# A nanobody against a Bacteroidales helix-turn-helix protein

The binder covers a patch of helices and connecting loops on its target, a DNA-binding helix-turn-helix protein from Bacteroidales. This surface mixes hydrophobic side chains, polar and basic residues, and exposed backbone.

Target sequence: MNIKEQIQKRGFTVSQVAALMTNKNGGKGITQSSLSQIINGNPSLDKLKEIASIIGISVSELLQDETSNIIICPVCGAKLELNKKEE

Starting nanobody: QVQLVESGGGLVQAGGSLRLSCAASGFTGSIANSHWYRQAPGKEREWVAAINNEDDKTHYADSVKGRFTISRDNAKNTVYLQMNSLKPEDTAVYYCNVLIEDDEGQLALYWGQGTQVTVSA

Predicted complex (target, then binder):
């Protein structure tokens, strides 16, 4: 799981996403350092949903491994395999 | 208030080309980052392409690499998506999404209403 790569792949910086997240007081913006700690740690489902919403993808896509087609369902924990759509 | 107007969609045969535009107005400051998304009927919205205003780096979904090109014109506050070698699976409503930084350094994301692209076999 590499959330930083998913942010950067969609053209955002960690600083930009941090500026759009909700702080503990209910206001807008957390520090880049705080978001980096969340990303490198074990983020809650609520934090994952918030990040995914900001960069415009699903939580499933946010958790996708760049080197495999396998993702982990954040609700059920099941391993899911992504298949390419045939043209 | 901020308005995003997408244009350039339409009906085109497979192998054809279209150029989408997204003009942003009604704000102070500048566009920091621009994106294109698409949503086909009955599908979830899919990220397509992005351009970062700071370094002009572009990013593409694997399904469109080599066929689509994102670009921007800062003087017009407009982002473009050149779509070449179109396929029926590219049929979707295309949405622009922009990150705007105001004069006080505050960031906010805005979405357009979308433009229909239909690619016939």
């Amino acid at each position: 799981m590499n959330i930083k790569e998913q942010i950067q792949k969609r053209g955002f910086t960690v600083s930009q996403v941090a500026a759009l997240m909700t702080n503990k007081n209910g206001g807008k913006g957390i520090t880049q350092s705080s978001l980096s700690q969340i990303i490198n740690g074990n983020p809650s489902l609520d934090k994952l949903k918030e990040i995914a919403s900001i960069i415009g993808i699903s939580v499933s896509e946010l958790l996708q491994d760049e080197t495999s087609n396998i993702i982990i369902c954040p609700v059920c924990g099941a391993k899911l395999e992504l298949n390419k759509k045939e043209e | 208030q901020v308005q995003l107007v997408e244009s350039g969609g339409g009906l085109v045969q497979a192998g054809g080309s279209l150029r989408l535009s997204c003009a942003a107005s009604g704000f102070t400051g500048s566009i920091a980052n621009s994106h294109w998304y698409r949503q086909a009927p009955g599908k979830e919205r899919e990220w397509v392409a992005a351009i970062n205003n700071e370094d002009d780096k572009t990013h593409y979904a694997d399904s469109v690499k080599g066929r689509f090109t994102i670009s921007r014109d800062n003087a017009k506050n407009t982002v473009y998506l050149q779509m070449n070698s179109l396929k029926p699976e590219d049929t979707a409503v295309y949405y622009c999404n922009v990150l705007i930084e105001d004069d006080e350094g505050q960031l906010a994301l805005y979405w357009g209403q979308g433009t229909q692209v239909t690619v016939s076999a």

Residues are numbered sequentially along each chain, not by an antibody scheme. All structures and binding outcomes here are computed predictions, untested by experiment. Each variant makes one or more swaps in the parent sequence, meaning the best design so far.

## CDR2 and the turn at target G11

Problem: Binder A50 grazes target R10 and G11, while binder H59 rests against target K9 and G11. Does A50T with H59Y strengthen or weaken the predicted complex?

Solution: It strengthens the modelled complex, and both swaps are kept. T50 sits against target R10 and G11 and hydrogen-bonds to the R10 backbone. Y59 stays on G11, though both it and binder W47 lose target K9. Threonine plausibly fills a gap while supplying a hydroxyl, but either swap could carry the gain.

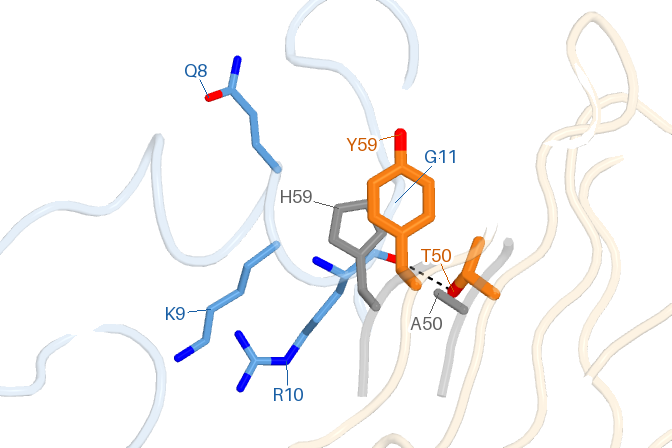
A50T and H59Y near target Q8 to G11, with old side chains gray, new ones orange and target residues blue. Here and below, any dashes link polar atoms that lie close in one sampled model; some don't hold up in repeat predictions, and the text doesn't count them.

## CDR3, CDR1 and the surface around target F12

Problem: Binder L107 touches target Q16 and A19 and makes a backbone hydrogen bond to target K28. Binder L109 meets target F12, L20 and I54. With L107Q and L109A, would the complex be more or less stable?

Solution: Far less stable, by prediction, with no reliable placement of the binder. Making one leucine polar and shortening the other probably removes hydrophobic packing.

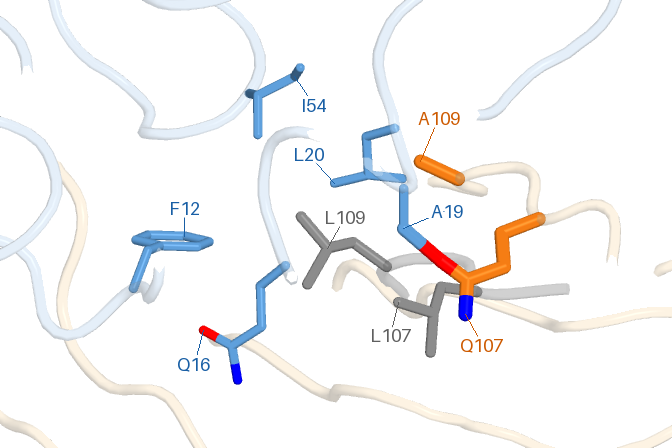
L107Q and L109A beside target F12, Q16, A19, L20 and I54.

Problem: Binder L99 lies against target Q16 and L20. Is L99V harmful or helpful to the complex?

Solution: Harmful in the model. V99 loses both contacts and only brushes target F12. Valine is hydrophobic too, but apparently too short to span this gap.

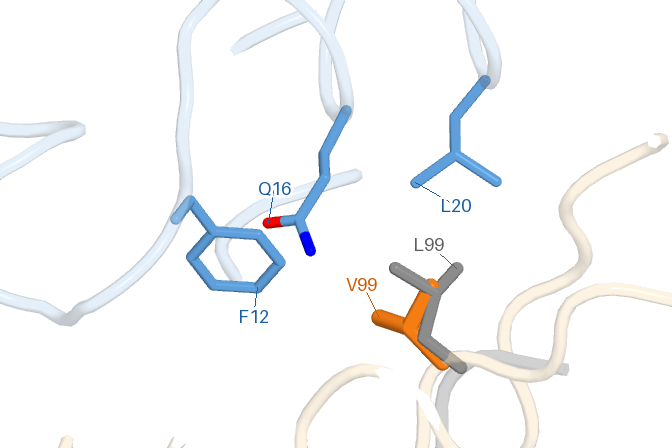
L99V beside target F12, Q16 and L20.

Problem: Binder H35, in CDR1, leans on target F12. Claim: the H35Y variant and the parent sequence bind about equally. True or false?

Solution: False; the variant is predicted to bind better and becomes the parent sequence. Y35 also meets target F12, so the contacts alone do not explain the gain. Its larger ring may cover the phenylalanine better.

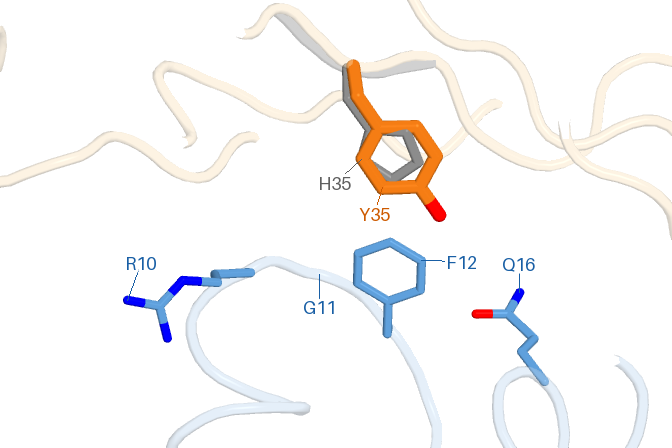
H35Y beside target R10, G11, F12 and Q16.

Problem: Binder Y35 touches target F12, T50 bonds to the target R10 backbone, and L99 meets target Q16 and L20. In what direction, if any, would Y35E, T50S and L99F move binding?

Solution: Sharply downward in the prediction, leaving no trustworthy arrangement. A charge beside target F12, a lost methyl group and a bulky ring could each contribute.

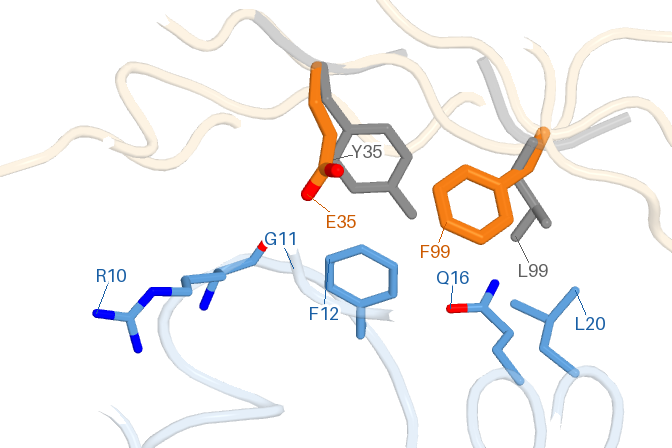
L99F and Y35E laid onto the parent's pose, near target F12, Q16 and L20.

## The CDR3 loop and its neighbours

Problem: Binder Q106 has no lasting contact with the target. Is Q106E expected to enhance or reduce affinity?

Solution: It is expected to do neither, and the parent sequence keeps Q106. E106 also forms no stable contact, which probably explains why the charge is tolerated.

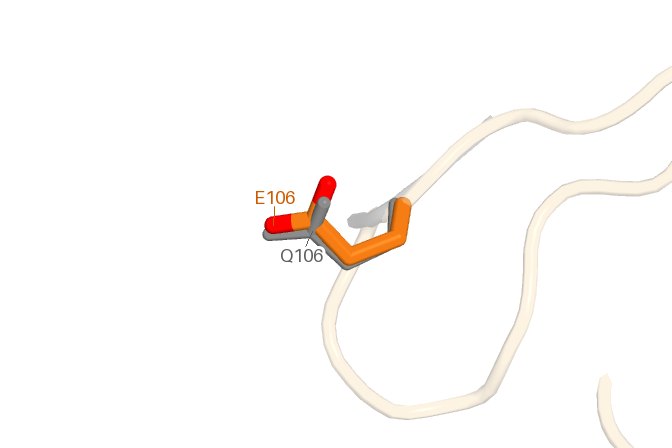
Q106E, with no target residue near enough to draw.

Problem: Binder N33 hydrogen-bonds to the target G11 backbone. Binder L107 touches target Q16 and has its backbone bond to target K28. Does N33Y with L107D strengthen or weaken the complex?

Solution: It greatly weakens the predicted complex, and the binder's position becomes uncertain. Tyrosine may be unable to reproduce asparagine's hydrogen bond, and aspartate is costly to shield from water.

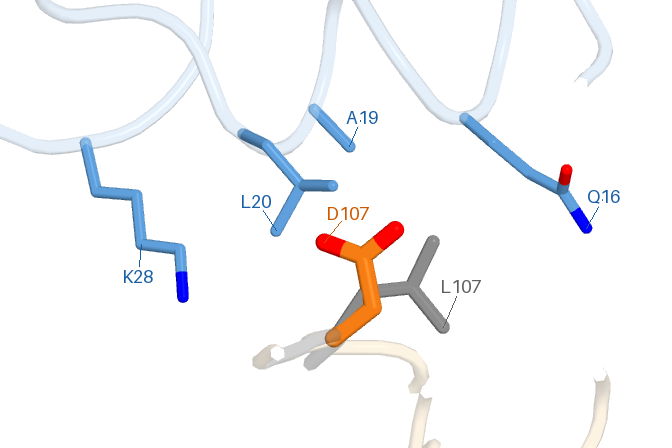
L107D laid onto the parent's pose, near target Q16, A19, L20 and K28.

Problem: Binder Y35 rests on target F12, and L99 on target Q16 and L20. If Y35H and L99H went in, would the complex be more or less stable?

Solution: Much less stable, as computed, with no dependable binding geometry. Y35H undoes an earlier gain, and H99 probably puts too polar a ring beside target L20.

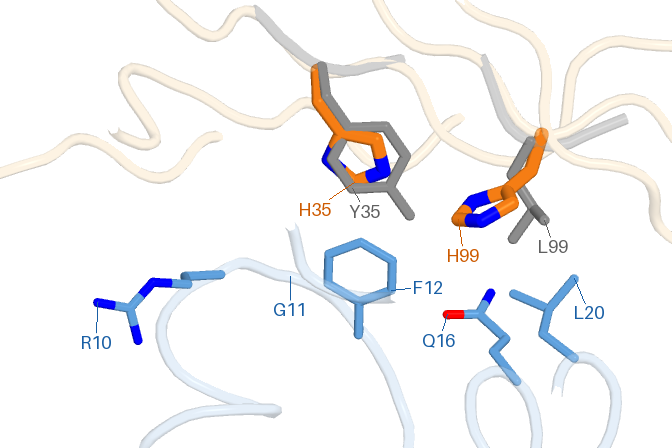
L99H and Y35H laid onto the parent's pose, near target F12, Q16 and L20.

Problem: Binder Y59 covers target G11, and L99 reaches target Q16 and L20. Is Y59D with L99I harmful or helpful?

Solution: Very harmful in the model, which cannot place the binder with confidence. Aspartate removes the ring over the glycine, while isoleucine branches earlier than leucine and may fit poorly. Their effects cannot be separated here.

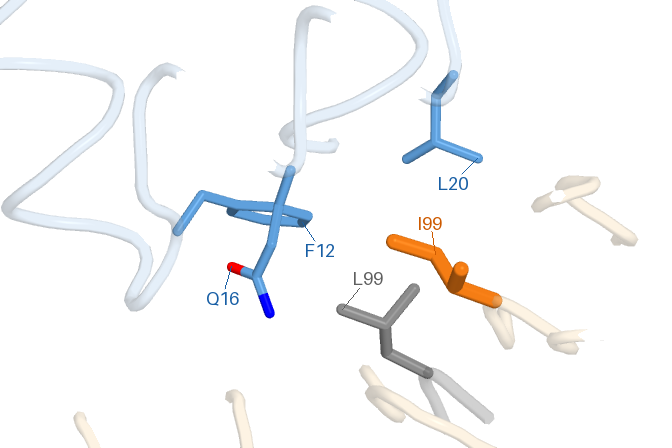
L99I beside target F12, Q16 and L20.

Problem: Binder L99 contacts target Q16 and L20, and L109 contacts target L20 and I54. Claim: the variant with L99F and L109V binds about as well as the parent sequence. True or false?

Solution: False; predicted binding is far worse, and no convincing pose emerges. Both swaps remain hydrophobic, suggesting that shape matters around target L20.

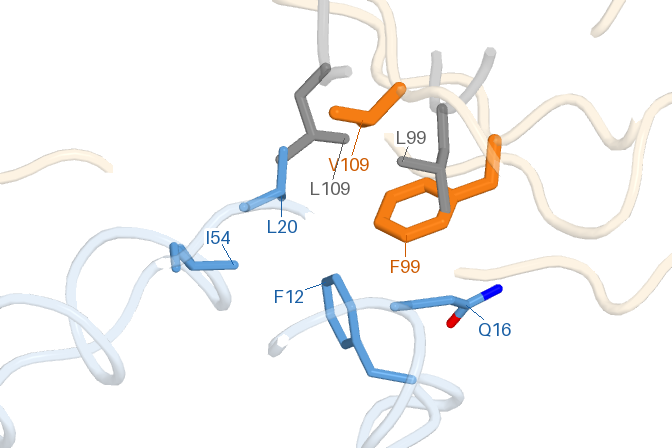
L99F and L109V beside target F12, Q16, L20 and I54.

## The target's loops at G11 and K28

Problem: Binder Y35 and Y59 lie on target F12 and G11, respectively. Which way, if any, would Y35H with Y59E move binding?

Solution: Steeply downward, by prediction. H35 keeps target F12 and bonds to the target R10 backbone, but E59 only skims target K9. Binder N33 gains a hydrogen bond to target Q16, binder W111 meets target G56, and binder E44 nears the like-charged target E61. The added contacts apparently cannot offset the lost tyrosines and possible repulsion.

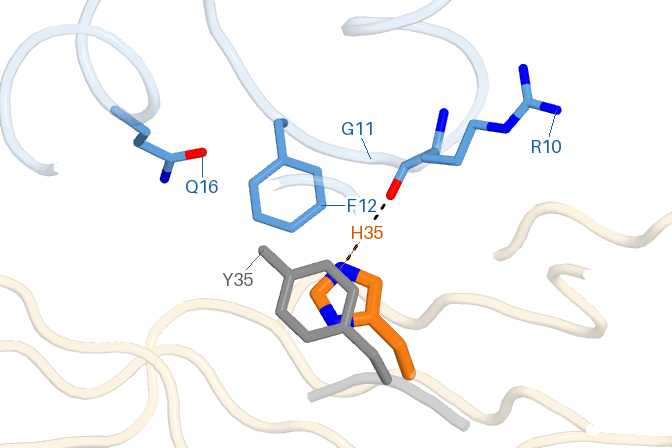
Y35H beside target R10, G11, F12 and Q16.

Problem: Binder A108 lightly brushes target L20 and K28. Is A108S expected to be affinity-enhancing or affinity-reducing?

Solution: Expected to be neither, so the swap is dropped. S108 hydrogen-bonds to target K28, but that may merely replace bonds to water.

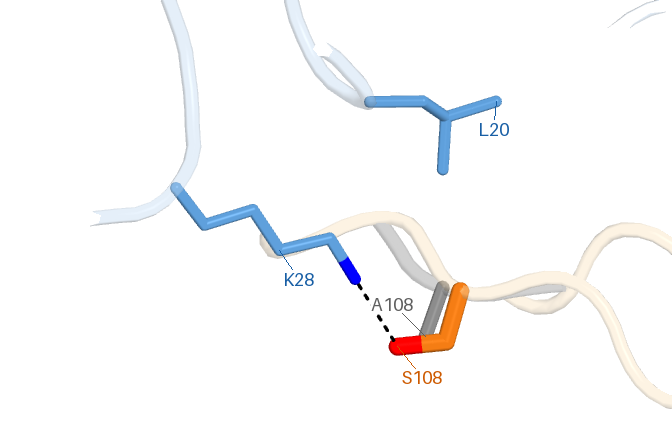
A108S beside target L20 and K28.

Problem: Binder N33 bonds to the target G11 backbone, and L107 engages target Q16 and K28. Does N33D with L107F strengthen or weaken the complex?

Solution: It severely weakens the modelled complex, leaving its geometry unresolved. Aspartate lacks asparagine's side-chain hydrogen-bond donor, and phenylalanine may be too bulky. Either could be responsible.

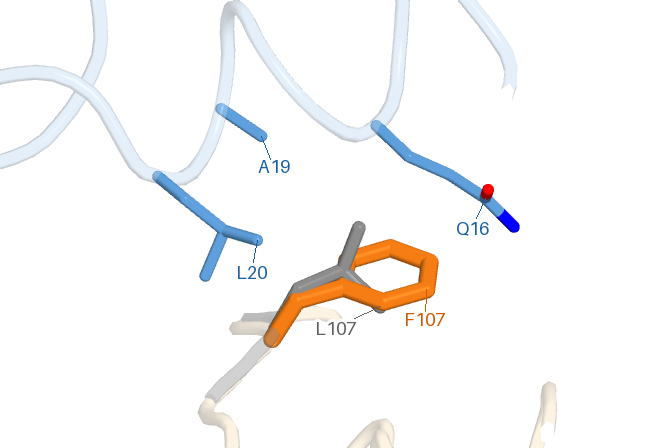
L107F laid onto the parent's pose, near target Q16, A19 and L20.

## The helix at target Q16

Problem: Binder L107 sits against target Q16, with a backbone bond to target K28. With L107Y, would the complex be more or less stable?

Solution: Less stable in the prediction. Y107 keeps the backbone bond but trades Q16 for target A19 and L20. The ring seems to fit this helix less well than leucine.

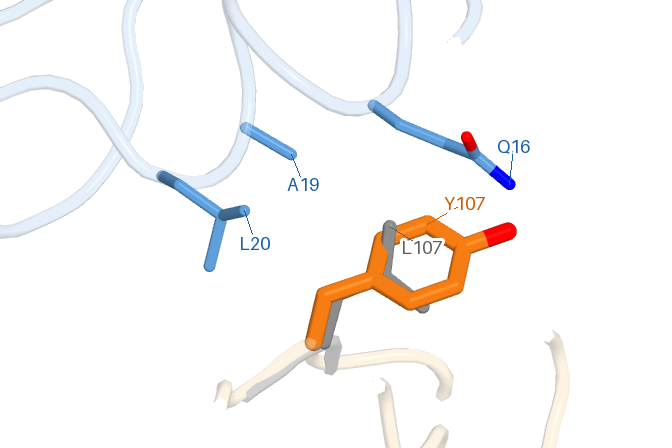
L107Y beside target Q16, A19 and L20.

Problem: Binder Y35, Y59 and L107 touch target F12, G11 and Q16, respectively. Are Y35V, Y59E and L107V together harmful or helpful?

Solution: Predicted to be very harmful. V35 still touches target F12, while E59 shifts to target K9 and V107 to target A19. The smaller side chains probably cover less surface, and glutamate beside a lysine does not rescue the variant.

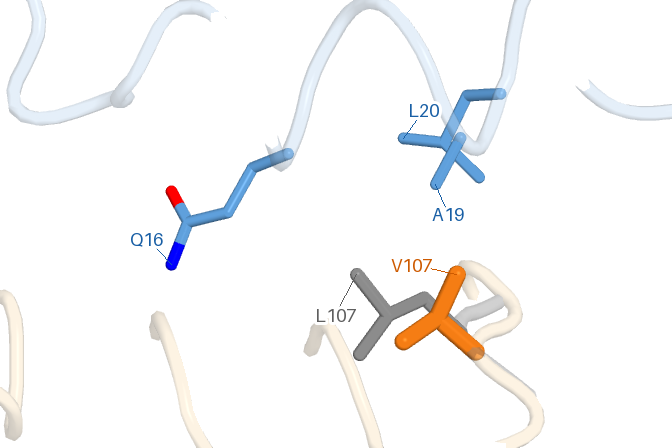
L107V beside target Q16, A19 and L20.

## The stretch from target Q8 to F12

Problem: Binder Y35 meets target F12, Y59 meets target G11, and L109 meets target L20 and I54. In what direction, if any, would Y35D, Y59R and L109S move binding?

Solution: Far downward, as modelled, with no well-defined docking. Charged or polar groups replace ring and leucine surfaces, likely stripping away hydrophobic contact.

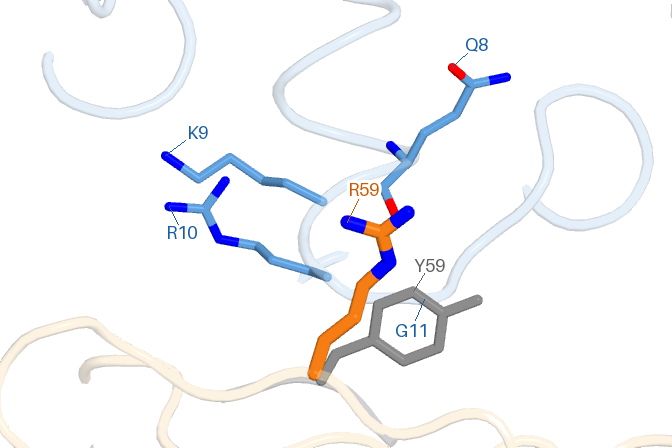
Y59R laid onto the parent's pose, near target Q8 to G11.

Problem: Binder Y35 touches target F12, T50 holds target R10 and G11, and Q106 has no regular partner. Claim or no claim about each swap, which way would Y35H, T50A and Q106E together move binding?

Solution: Strongly downward in the prediction. H35 retains target F12, A50 loses the backbone bond and most of its contact, and E106 grazes target K28. Binder N33 gains a bond to target Q16, while binder Y37 loses packing against target I55. Since Q106E alone is roughly neutral, the two reversions are the likely cause.

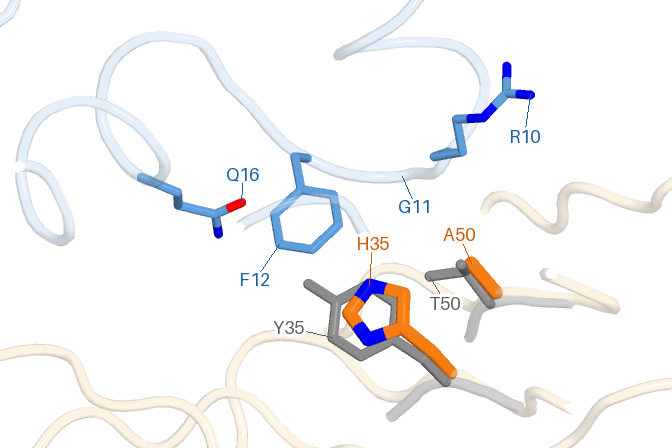
Y35H and T50A beside target R10, G11, F12 and Q16.

Problem: Binder Y59 lies over target G11, while binder A32 and E101 make no persistent contact. Are A32I, Y59W and E101R together expected to enhance or reduce affinity?

Solution: They are expected to enhance it, and all three are kept. W59 stays on target G11, I32 just reaches target Q16, and R101 finds no lasting partner. A broader ring may cover the glycine better, but no variant isolates that swap.

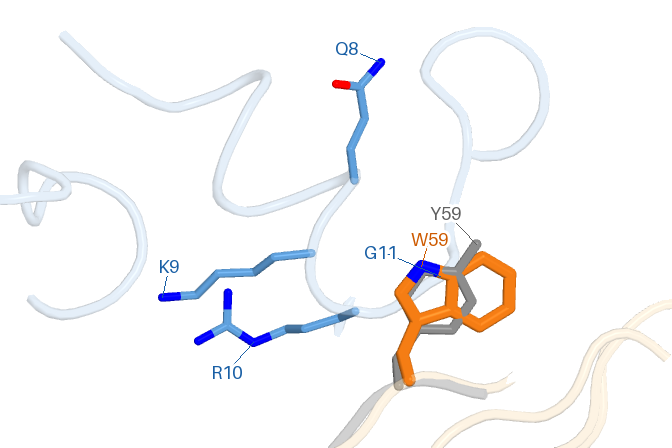
Y59W beside target Q8, K9, R10 and G11.

## The whole interface

The best design carries A32I, H35Y, A50T, H59W and E101R. It is predicted to bind far better than the starting nanobody, with moderate confidence in the modelled interface.

Final nanobody: QVQLVESGGGLVQAGGSLRLSCAASGFTGSIINSYWYRQAPGKEREWVATINNEDDKTWYADSVKGRFTISRDNAKNTVYLQMNSLKPEDTAVYYCNVLIRDDEGQLALYWGQGTQVTVSA

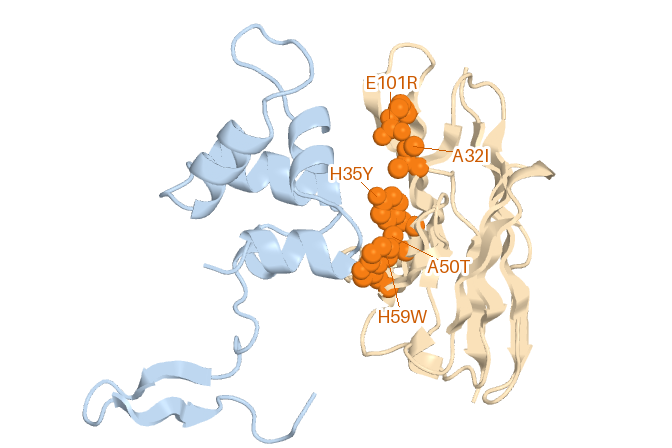
The final complex, with the target pale blue, the binder pale orange and side chains changed from the start as orange spheres.

Around the target's R10 to F12 turn, the predictions favor aromatic cover and backbone hydrogen bonds. In the binder, that means tyrosine at 35, tryptophan or tyrosine at 59, threonine at 50 and asparagine at 33. Of these positions, only 35 is tested alone.

Along target Q16, A19, L20 and I54, they favor leucines at binder 99, 107 and 109. The unvaried framework adds support: binder Y37 meets target I55 and G56, binder W47 rests on target R10, and binder E44 hydrogen-bonds to target S58. Binder 106 and 108 tolerate the modest swaps tried, without benefit.

For predicted binding, avoid shortening or enlarging the leucines, or putting charges in place of the leucines and aromatic rings. An extra hydrogen bond appears to be no substitute for a side chain that fits.